# Designing a nanobody against a stress-response A/B barrel protein

A lone tryptophan sits in one helix of the target, a stress-response A/B barrel domain-containing protein from Bacteroidota. Every structure and outcome here is computed, with no laboratory measurement behind it.

Target sequence: MKRVIFLMLIALILSTTVQGQESKEEIQYYRVLAIKFKFGKADEGINRGMNLFKQALTDIGRENMVFQSESGPYDLLVFDPVSKDSPFQDDFRGDHFKAMIEIMGSEEALMKEIQEWSELVESQEIYYYKRIG

Starting nanobody: QVQLVESGGGLVQAGGSLRLSCAASGSIYRIVMSGWYRQAPGKERELVAAIFSEDLKAYADSVKGRFTISRDNAKNTVYLQMNSLKPEDTAVYYCNFWALQRFGHRSVIKNYWGKGTPVTVSS

Structure prediction before any mutation:
């Protein structure tokens, strides 16, 4: 089973911290990745994902909101801010992928980690939300 | 209903080339990632190549420099160009799509597998 998509989908954090383009807050839109791990695999899945996917985002200066569920149908929710004009942007970022290679030490090591990590995932869904408060 | 159909396999002499194709039928909104796996008799299935975008591809070490993965998003089709084939490349080759389907305000990422196409490389 191919699992590289999970890495990229977790990695779809587009920070709107672009300097100087907008001088005041606007209503924000979010792409939400909702992940359910296989039975007994959530702790491992979250820890490995934070150590690779989230750490790589931090290394390139990007941020997202990551929530571990205490209840409900998902184990992990990832909120990725997106622009109003492009709520359905492409899901892949080359700079994030390169940062993950740096963490893992090689492209082959990254691919192996992605495959192993994705075996932990039962399902994932993408939702789009508009912030109204 | 989405189905994946592989084509382009067969028998080829060592040193030869083959081009595998994998086309998706049905309604897919977007291919997020796709790739090729292979399984030789008595061995586990292994990743051969994956593509996320034209600028973002990965290959197994055993095929780097010989195999090239590409994608035509307009046709929902993924290709594997296999050059300088060796007898150890003999396997059944499977394509895999991770793709988005839309349902109103949500998208679901689903995994699709082809039925496989045999490749035999003779010495």
């Amino acid at each position: 089973m191919k699992r590289v998509i999970f890495l990229m989908l977790i990695a779809l954090i587009l920070s709107t911290t672009v300097q100087g383009q907008e001088s005041k807050e606007e209503i924000q839109y979010y792409r939400v990745l909702a992940i359910k791990f296989k039975f007994g695999k959530a702790d491992e899945g979250i820890n490995r994902g934070m150590n690779l996917f989230k750490q790589a985002l931090t290394d390139i200066g990007r941020e997202n909101m990551v929530f571990q569920s205490e209840s409900g149908p998902y184990d992990l929710l990832v909120f990725d801010p997106v622009s109003k004009d492009s709520p359905f942007q492409d899901d892949f970022r080359g700079d994030h992928f390169k940062a993950m290679i740096e963490i893992m030490g090689s492209e082959e090591a990254l691919m192996k980690e992605i495959q192993e990590w994705s075996e932990l995932v039962e399902s994932q869904e993408i939702y789009y939300y508009k912030r109204i408060g | 209903q989405v189905q994946l159909v592989e084509s382009g396999g067969g028998l080829v002499q060592a040193g030869g080339s083959l081009r595998l194709s994998c086309a998706a039928s049905g309604s897919i909104y977007r291919i997020v990632m796709s790739g090729w796996y292979r399984q030789a008799p008595g061995k586990e299935r292994e990743l051969v190549a994956a593509i996320f975008s034209e600028d973002l591809k990965a290959y197994a070490d055993s095929v780097k420099g010989r195999f090239t993965i590409s994608r035509d998003n307009a046709k929902n089709t993924v290709y594997l160009q296999m050059n300088s084939l060796k007898p150890e490349d003999t396997a059944v080759y499977y394509c895999n799509f991770w793709a988005l389907q839309r349902f109103g305000h949500r998208s679901v990422i689903k995994n699709y597998w082809g039925k496989g196409t045999p490749v035999t490389v003779s010495s």

Numbering is sequential along each chain, without antibody-specific conventions. Mutations are always in the binder, and each candidate is compared with the baseline, the best design so far.

## Ser34→Asp, Ala99→Gly, Leu100→Tyr

Ser34 (CDR1) and Ala99 (CDR3) have no stable contacts, and Leu100 grazes target Ile126. Is the predicted effect on affinity positive, negative or null?

Prediction: Negative. No reliable pose emerges, so contacts cannot explain why.

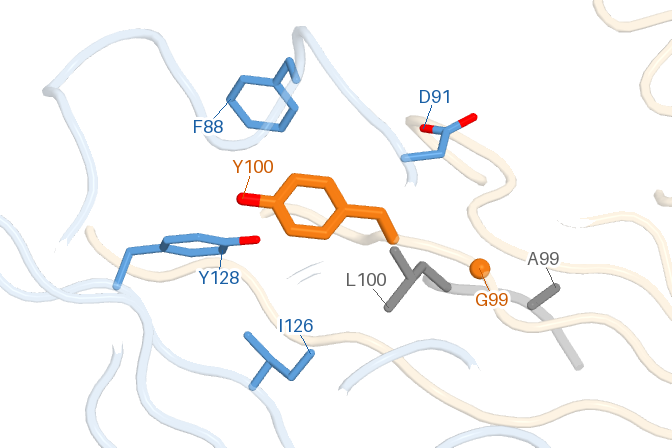
Leu100→Tyr and Ala99→Gly near target Phe88 and Ile126, with old side chains gray, new ones orange and target residues blue. These views use one predicted model apiece and draw its polar contacts as dashes; some don't hold up in repeat predictions, and the text doesn't count them.

## Met33→Phe, Ser34→Tyr, Trp98→Tyr

Met33 brushes target Phe92, Ser34 has no partner, and Trp98 rests on target Ile5 and Phe6. Can this candidate out-bind the baseline in the model?

Prediction: No, it falls short. Its placement is uncertain, leaving the cause open.

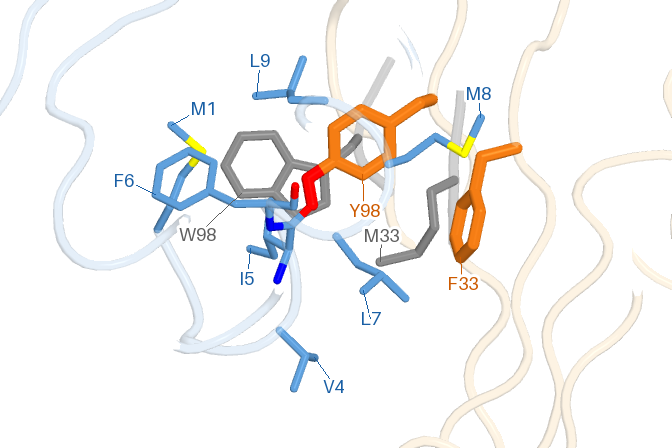
Trp98→Tyr and Met33→Phe near target Ile5, Phe6 and Leu9.

## Gly35→Lys, Ile109→Val, Asn111→Asp

Only Ile109 has a steady partner, target Ile126. What do these mutations do to the complex's computed strength?

Prediction: They weaken it. No dependable pose remains to interpret.

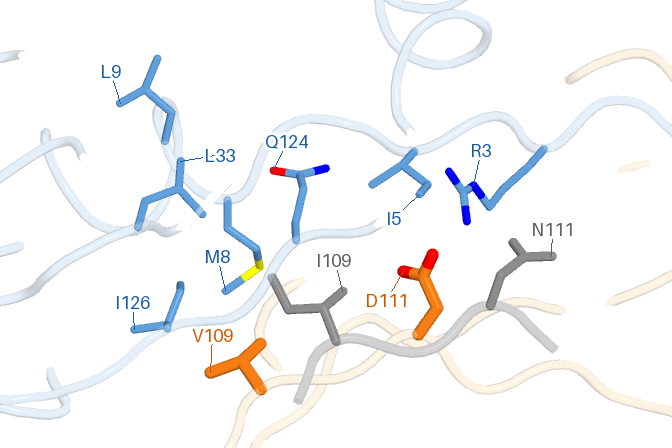
Ile109→Val and Asn111→Asp near target Gln124 and Ile126.

## Met33→Leu, Gly35→Asp, Ala58→Tyr

Met33 grazes target Phe92, Gly35 has no partner, and Ala58 (CDR2) meets target Glu107 and Met111. Is this candidate expected to bind more tightly or more loosely?

Prediction: More loosely. The model again cannot place it confidently.

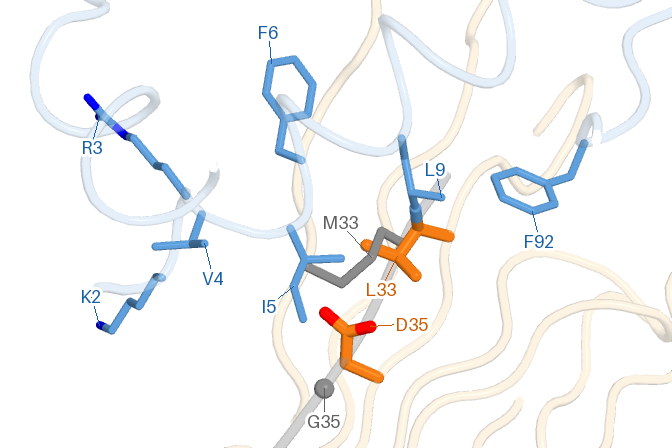
Met33→Leu and Gly35→Asp near target Ile5, Phe6 and Phe92.

## Arg30→Pro, Ser34→Gly, Gly35→Pro

Of these, only Arg30 reaches the target, skimming Phe88, Asp90 and Asp91. What happens to modelled binding?

Prediction: It decreases, with no trustworthy pose. Every candidate so far alters binder position 34 or 35, which may support the nanobody's fold.

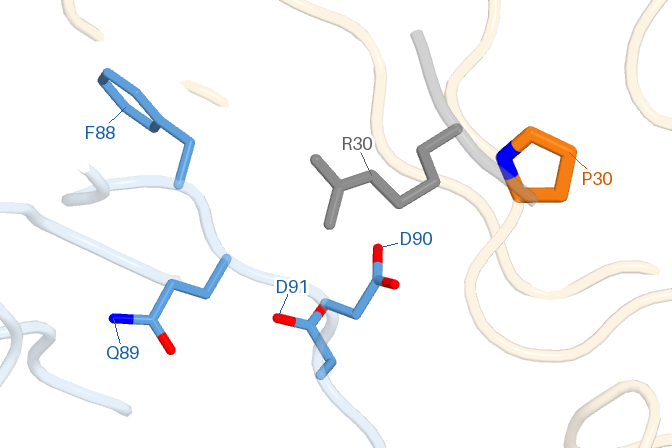
Arg30→Pro, laid onto the earlier pose, near target Phe88, Asp90 and Asp91.

## Gly35→Ala, Leu56→Phe, Arg102→Tyr

Gly35 has no partner, Leu56 lies against target Phe97, and Arg102 brushes target Phe88. Gain, loss or no change in predicted affinity?

Prediction: No change. Phe56 keeps the Phe97 contact, while Ala35 and Tyr102 make no stable ones. Position 35 apparently tolerates a small side chain. The starting design remains the baseline.

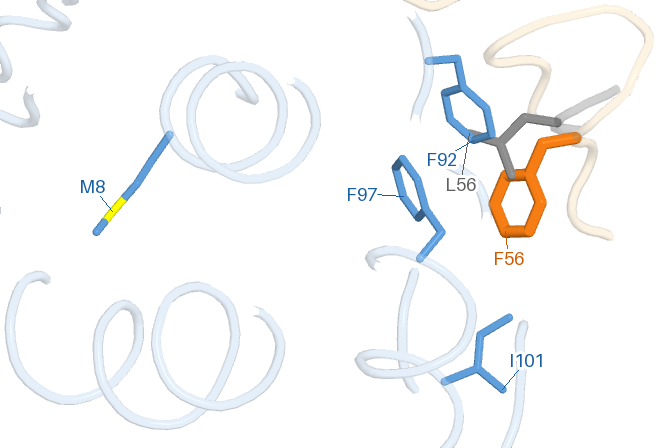
Leu56→Phe near target Phe92, Phe97 and Ile101.

## Val32→Asn, Trp98→Gln, Arg106→Trp

Val32 touches target Leu9 and Phe92, and Trp98 touches target Ile5 and Phe6. Arg106 forms a salt bridge with target Glu125 and leans on Tyr127. Is the computed effect positive, negative or null?

Prediction: Null, so the baseline stays. The binder shifts, and Asn32 and Gln98 lose the old packing. Trp106 keeps Tyr127, while Ile109 gains a backbone hydrogen bond with target Gln124, perhaps offsetting the losses.

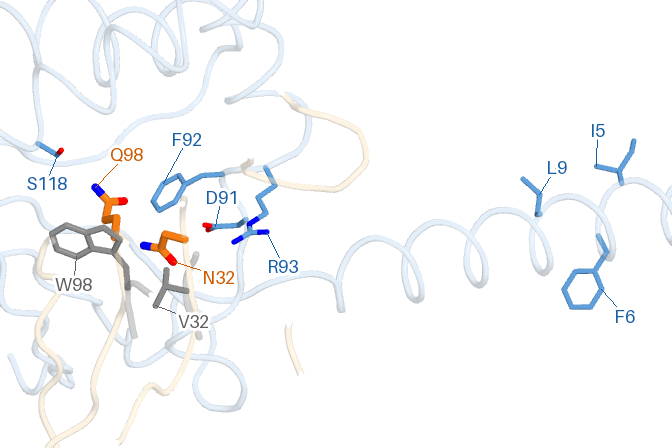
Trp98→Gln and Val32→Asn near target Ile5, Phe6, Phe92 and Arg93.

## Phe52→Leu, Leu100→Ile, Arg106→Tyr

Phe52 contacts target Met8, Phe92 and Phe97. Leu100 grazes target Ile126, and Arg106 pairs with Glu125 and touches Tyr127. Can this candidate out-bind the baseline in the model?

Prediction: Yes, and it becomes the baseline. In a shifted pose, Leu52 meets target Phe97 and Met111, Ile100 meets Asp90 and Ile126, and Tyr106 keeps Tyr127. Binder Met33 now reaches target Met111 and Ile114. A closer fit to this nonpolar helical surface may outweigh the lost salt bridge.

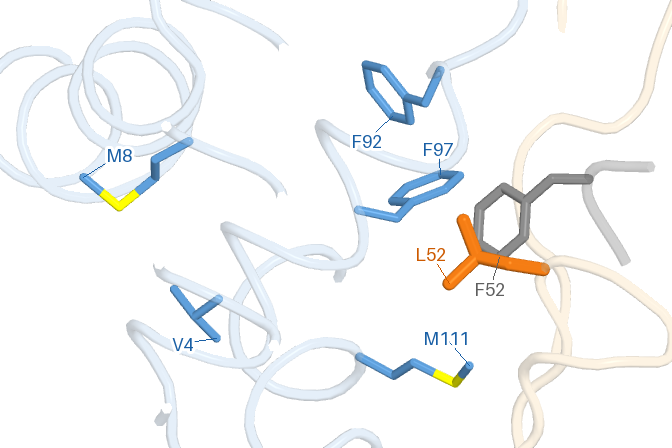
Phe52→Leu near target Phe92, Phe97 and Met111.

## Val32→Ile, Ser53→Gly, Val108→Thr

Val32 rests on target Phe92, Ser53 has no partner, and Val108 skims target Gln124 and Glu125. What do these mutations do to predicted strength?

Prediction: They increase it, and all are carried forward. Ile32 keeps Phe92, Gly53 just reaches target Phe92 and Phe97, and Thr108 behaves like valine. Binder Met33 gains Phe97, and framework Tyr37 hydrogen-bonds to target Gln115. Removing the serine side chain may let CDR2 settle closer.

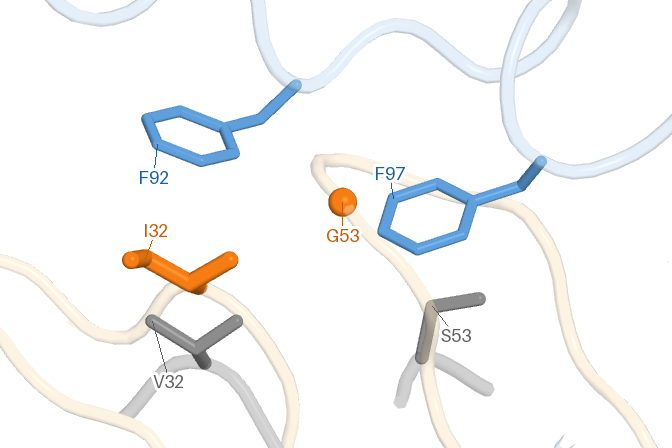
Val32→Ile and Ser53→Gly beside target Phe92 and Phe97.

## Ala58→Ser, Ile100→Pro, Thr108→Ile

Ala58 touches target Glu107, Ile100 nestles against Phe88, Phe92 and Ile126, and Thr108 skims Gln124 and Glu125. Is tighter or looser binding expected?

Prediction: Looser. Ser58 and Ile108 preserve their contacts, but Pro100 only grazes Ile126. Lost hydrophobic packing is the likeliest cause.

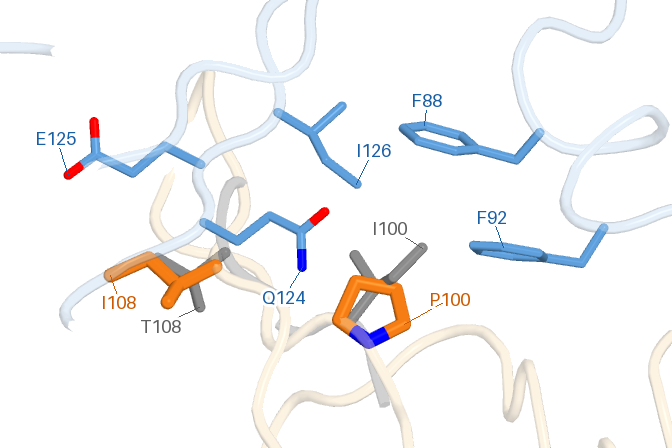
Ile100→Pro and Thr108→Ile near target Phe88, Phe92, Glu125 and Ile126.

## Tyr29→Phe, Met33→Phe, Asn111→Arg

Tyr29 lies against target Phe88, and Met33 against Phe97 and Ile114. Asn111 hydrogen-bonds to target Gln115 and Ser118. What happens to modelled binding?

Prediction: It drops sharply. The binder moves, Phe29 loses contact, and Phe33 only brushes target Met111 and Ile114. Arg111 still bonds to Ser118 and reaches Glu119, but the bulkier residues may disturb the fit against the helix.

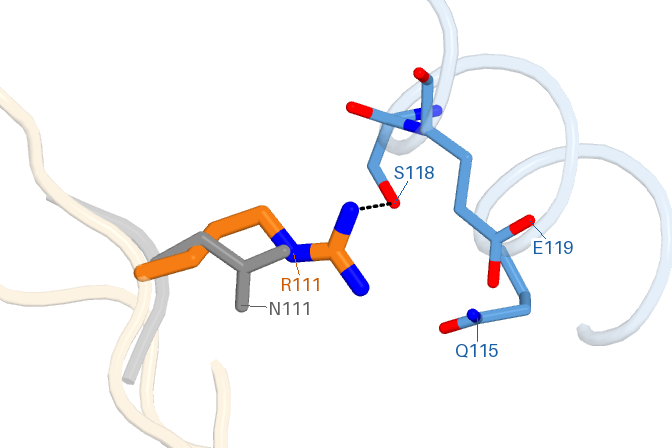
Asn111→Arg, with the old binder laid onto the new pose, near target Gln115, Ser118 and Glu119.

## Leu52→Ser, Ser107→Leu, Asn111→Ser

Leu52 contacts target Phe97 and Met111. Ser107 touches target Ile126 and shares a backbone hydrogen bond with it, while Asn111 bonds to Gln115 and Ser118. Gain, loss or no change in computed affinity?

Prediction: A large loss. The pose shifts, and Leu107 retains Ile126, but neither new serine holds a partner. Both are probably too short to replace the lost contacts.

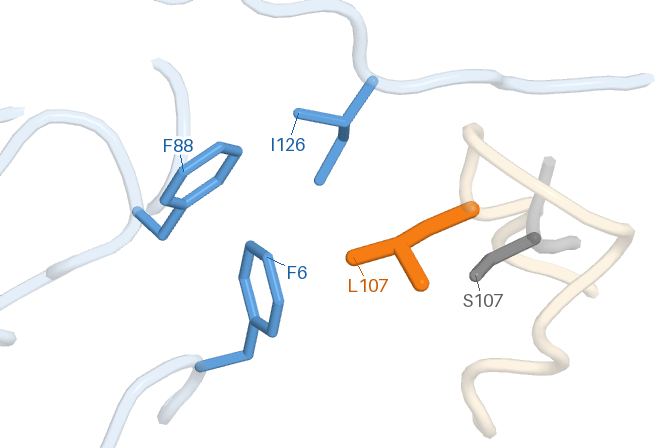
Ser107→Leu near target Phe6, Phe88 and Ile126.

## Ile32→Asn, Gly53→Leu, Asn111→Asp

Ile32 rests on target Phe92, Gly53 grazes Phe92 and Phe97, and Asn111 bonds to Gln115 and Ser118. Is the predicted effect positive, negative or null?

Prediction: Strongly negative. The binder shifts, Asn32 and Asp111 have no steady partners, and Leu53 only skims target Asp90. Aspartate cannot donate hydrogen bonds as asparagine does, and target Glu119 may repel it. Asn32 appeared in a neutral candidate earlier, so its role is unclear.

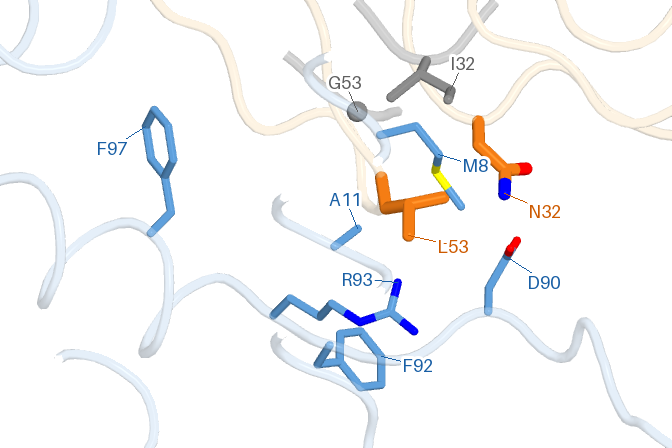
Gly53→Leu and Ile32→Asn near target Asp90, Phe92 and Phe97.

## Gly53→Met, Ser107→Tyr, Asn111→Lys

Gly53 brushes target Phe92 and Phe97, Ser107 holds Ile126, and Asn111 bonds to Gln115 and Ser118. Can this candidate out-bind the baseline in the model?

Prediction: No, it falls far short. Met53 reaches target Ile13 and Phe92, Tyr107 adds Pro87 and Phe88, and Lys111 forms a salt bridge with Glu119. Yet the pose shifts, and binder Arg30 and Ile32 lose their partners. The added bulk may cost more than the new contacts repay.

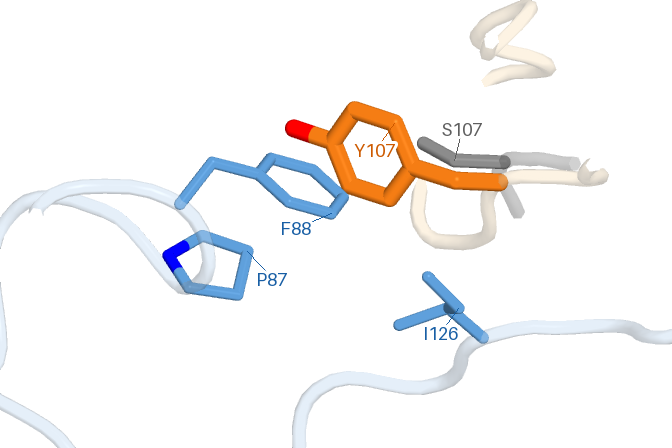
Ser107→Tyr near target Pro87, Phe88 and Ile126.

## Tyr29→Asn, Arg30→Leu, Ser107→Ala

Tyr29 and Arg30 lean on target Phe88, with Arg30 also bonding to its backbone. Ser107 holds target Ile126. What do these mutations do to computed strength?

Prediction: They increase it, giving a new baseline. Asn29 has no partner, Leu30 grazes target Asp90, and Ala107 keeps the Ile126 contacts. Binder Met33, Leu47 and Ala50 gain target Gln115, Lys112 and Met111, respectively, while other contacts go. The contacts do not clearly explain the improvement.

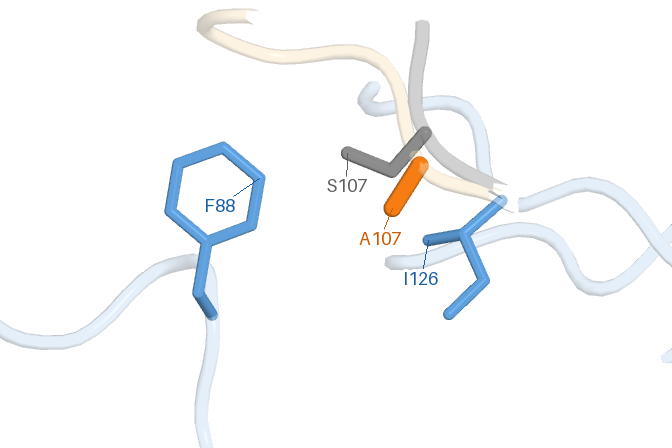
Ser107→Ala near target Phe88 and Ile126.

## Arg102→His, Ala107→Tyr, Ile109→Lys

Arg102 touches target Phe88. Ala107 and Ile109 form backbone bonds with target Ile126 and Gln124, respectively, and pack against that strand. Is tighter or looser binding expected?

Prediction: Much looser. The backbone bonds survive, Tyr107 adds target Phe88 and Tyr128, and Lys109 pairs with Asp91. However, His102 loses Phe88, and binder Tyr106 loses its hydrogen bond to target Glu125. Crowding, or a charge beside nonpolar Ile126, could be responsible.

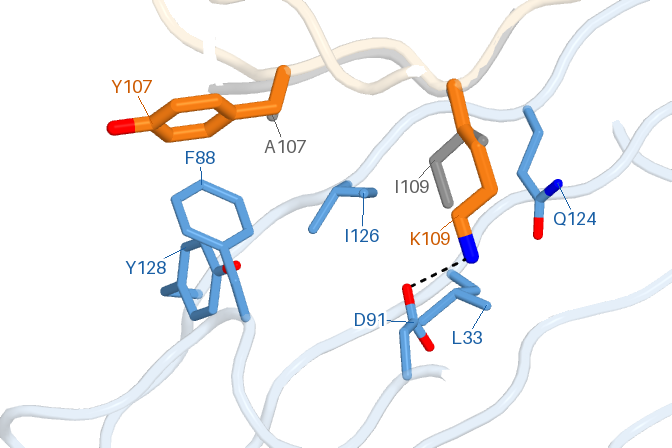
Ala107→Tyr and Ile109→Lys near target Phe88, Asp91, Ile126 and Tyr128.

## Leu52→Ser, Leu56→Arg, Ala58→Gly

Leu52 fits among target Phe97, Leu110, Met111 and Ile114. Leu56 touches target Ile101, and Ala58 meets Glu107, Glu108 and Met111. What happens to modelled binding?

Prediction: It falls steeply. Ser52 keeps only Phe97, Arg56 moves to Glu107, and Gly58 skims the glutamates. CDR2 probably gives up too much hydrophobic contact.

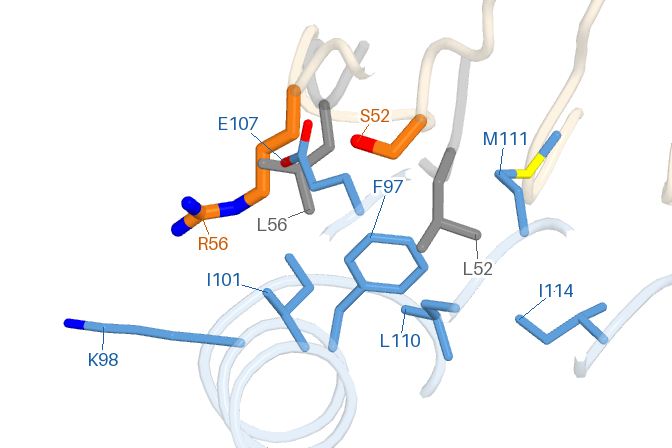
Leu56→Arg and Leu52→Ser near target Phe97, Ile101, Glu107 and Met111.

## Ile32→Ser, Leu52→Met, Ala107→Ser

Ile32 rests on target Phe92, Leu52 fits among Phe97, Leu110, Met111 and Ile114, and Ala107 holds Ile126. Gain, loss or no change in predicted affinity?

Prediction: A large loss. Ser32 and Ser107 keep their partners, while Met52 trades Leu110 and Ile114 for target Glu107. Branched leucine may fill this hollow better, though the serines could contribute too.

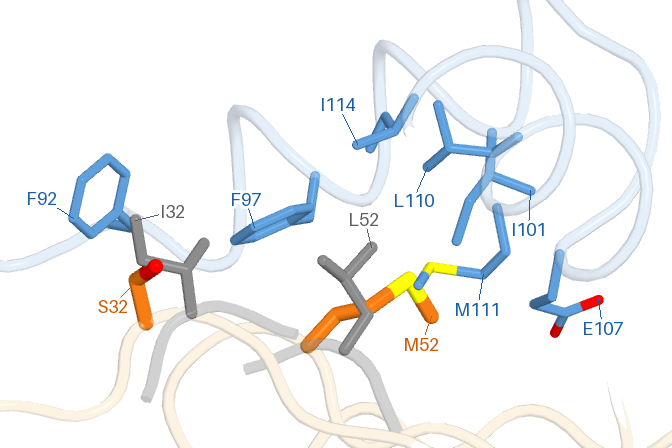
Leu52→Met and Ile32→Ser near target Phe92, Phe97, Leu110 and Ile114.

## What the predictions favor

The best design carries Tyr29→Asn, Arg30→Leu, Val32→Ile, Phe52→Leu, Ser53→Gly, Leu100→Ile, Arg106→Tyr, Ser107→Ala and Val108→Thr. It is predicted to bind far better than the start, with a confidently modelled interface.

Final nanobody: QVQLVESGGGLVQAGGSLRLSCAASGSINLIIMSGWYRQAPGKERELVAAILGEDLKAYADSVKGRFTISRDNAKNTVYLQMNSLKPEDTAVYYCNFWAIQRFGHYATIKNYWGKGTPVTVSS

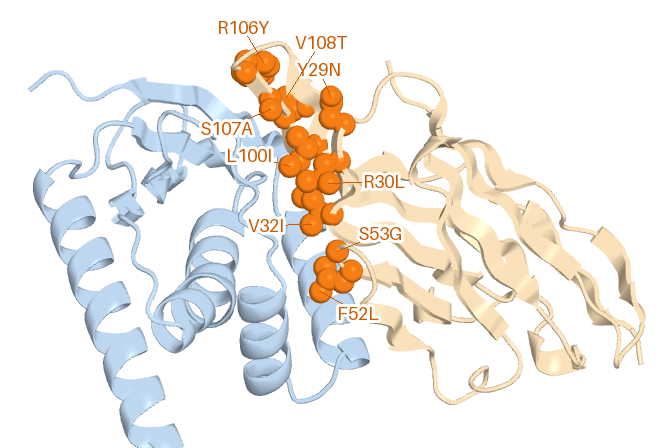
The final complex, with the target pale blue, the binder pale orange and side chains that differ from the start as orange spheres.

Mutations always come in groups here, so individual preferences are inferences. Against the target's helices, the predictions favor nonpolar side chains: Leu52 among Phe97, Leu110, Met111 and Ile114, supported by binder Met33, Leu56 and Ala58. Binder Trp98 meets the target's lone tryptophan, Trp117, and Ile32 covers target Phe92.

Along the target strand from Gln124 to Tyr127, they favor backbone pairing through a small Ala107 and a hydrophobic Ile109, with aromatic Tyr106 alongside. Binder Asn111 supplies a compact, neutral hydrogen-bonding group for target Ser118 and Glu119, and every candidate replacing it fares worse.

The predictions discourage bulk at binder positions 35, 53 and 107, replacing Ser34, proline at 100 and serine at 52. New salt bridges do not rescue a candidate, and this target appears to reward a snug fit over added charge.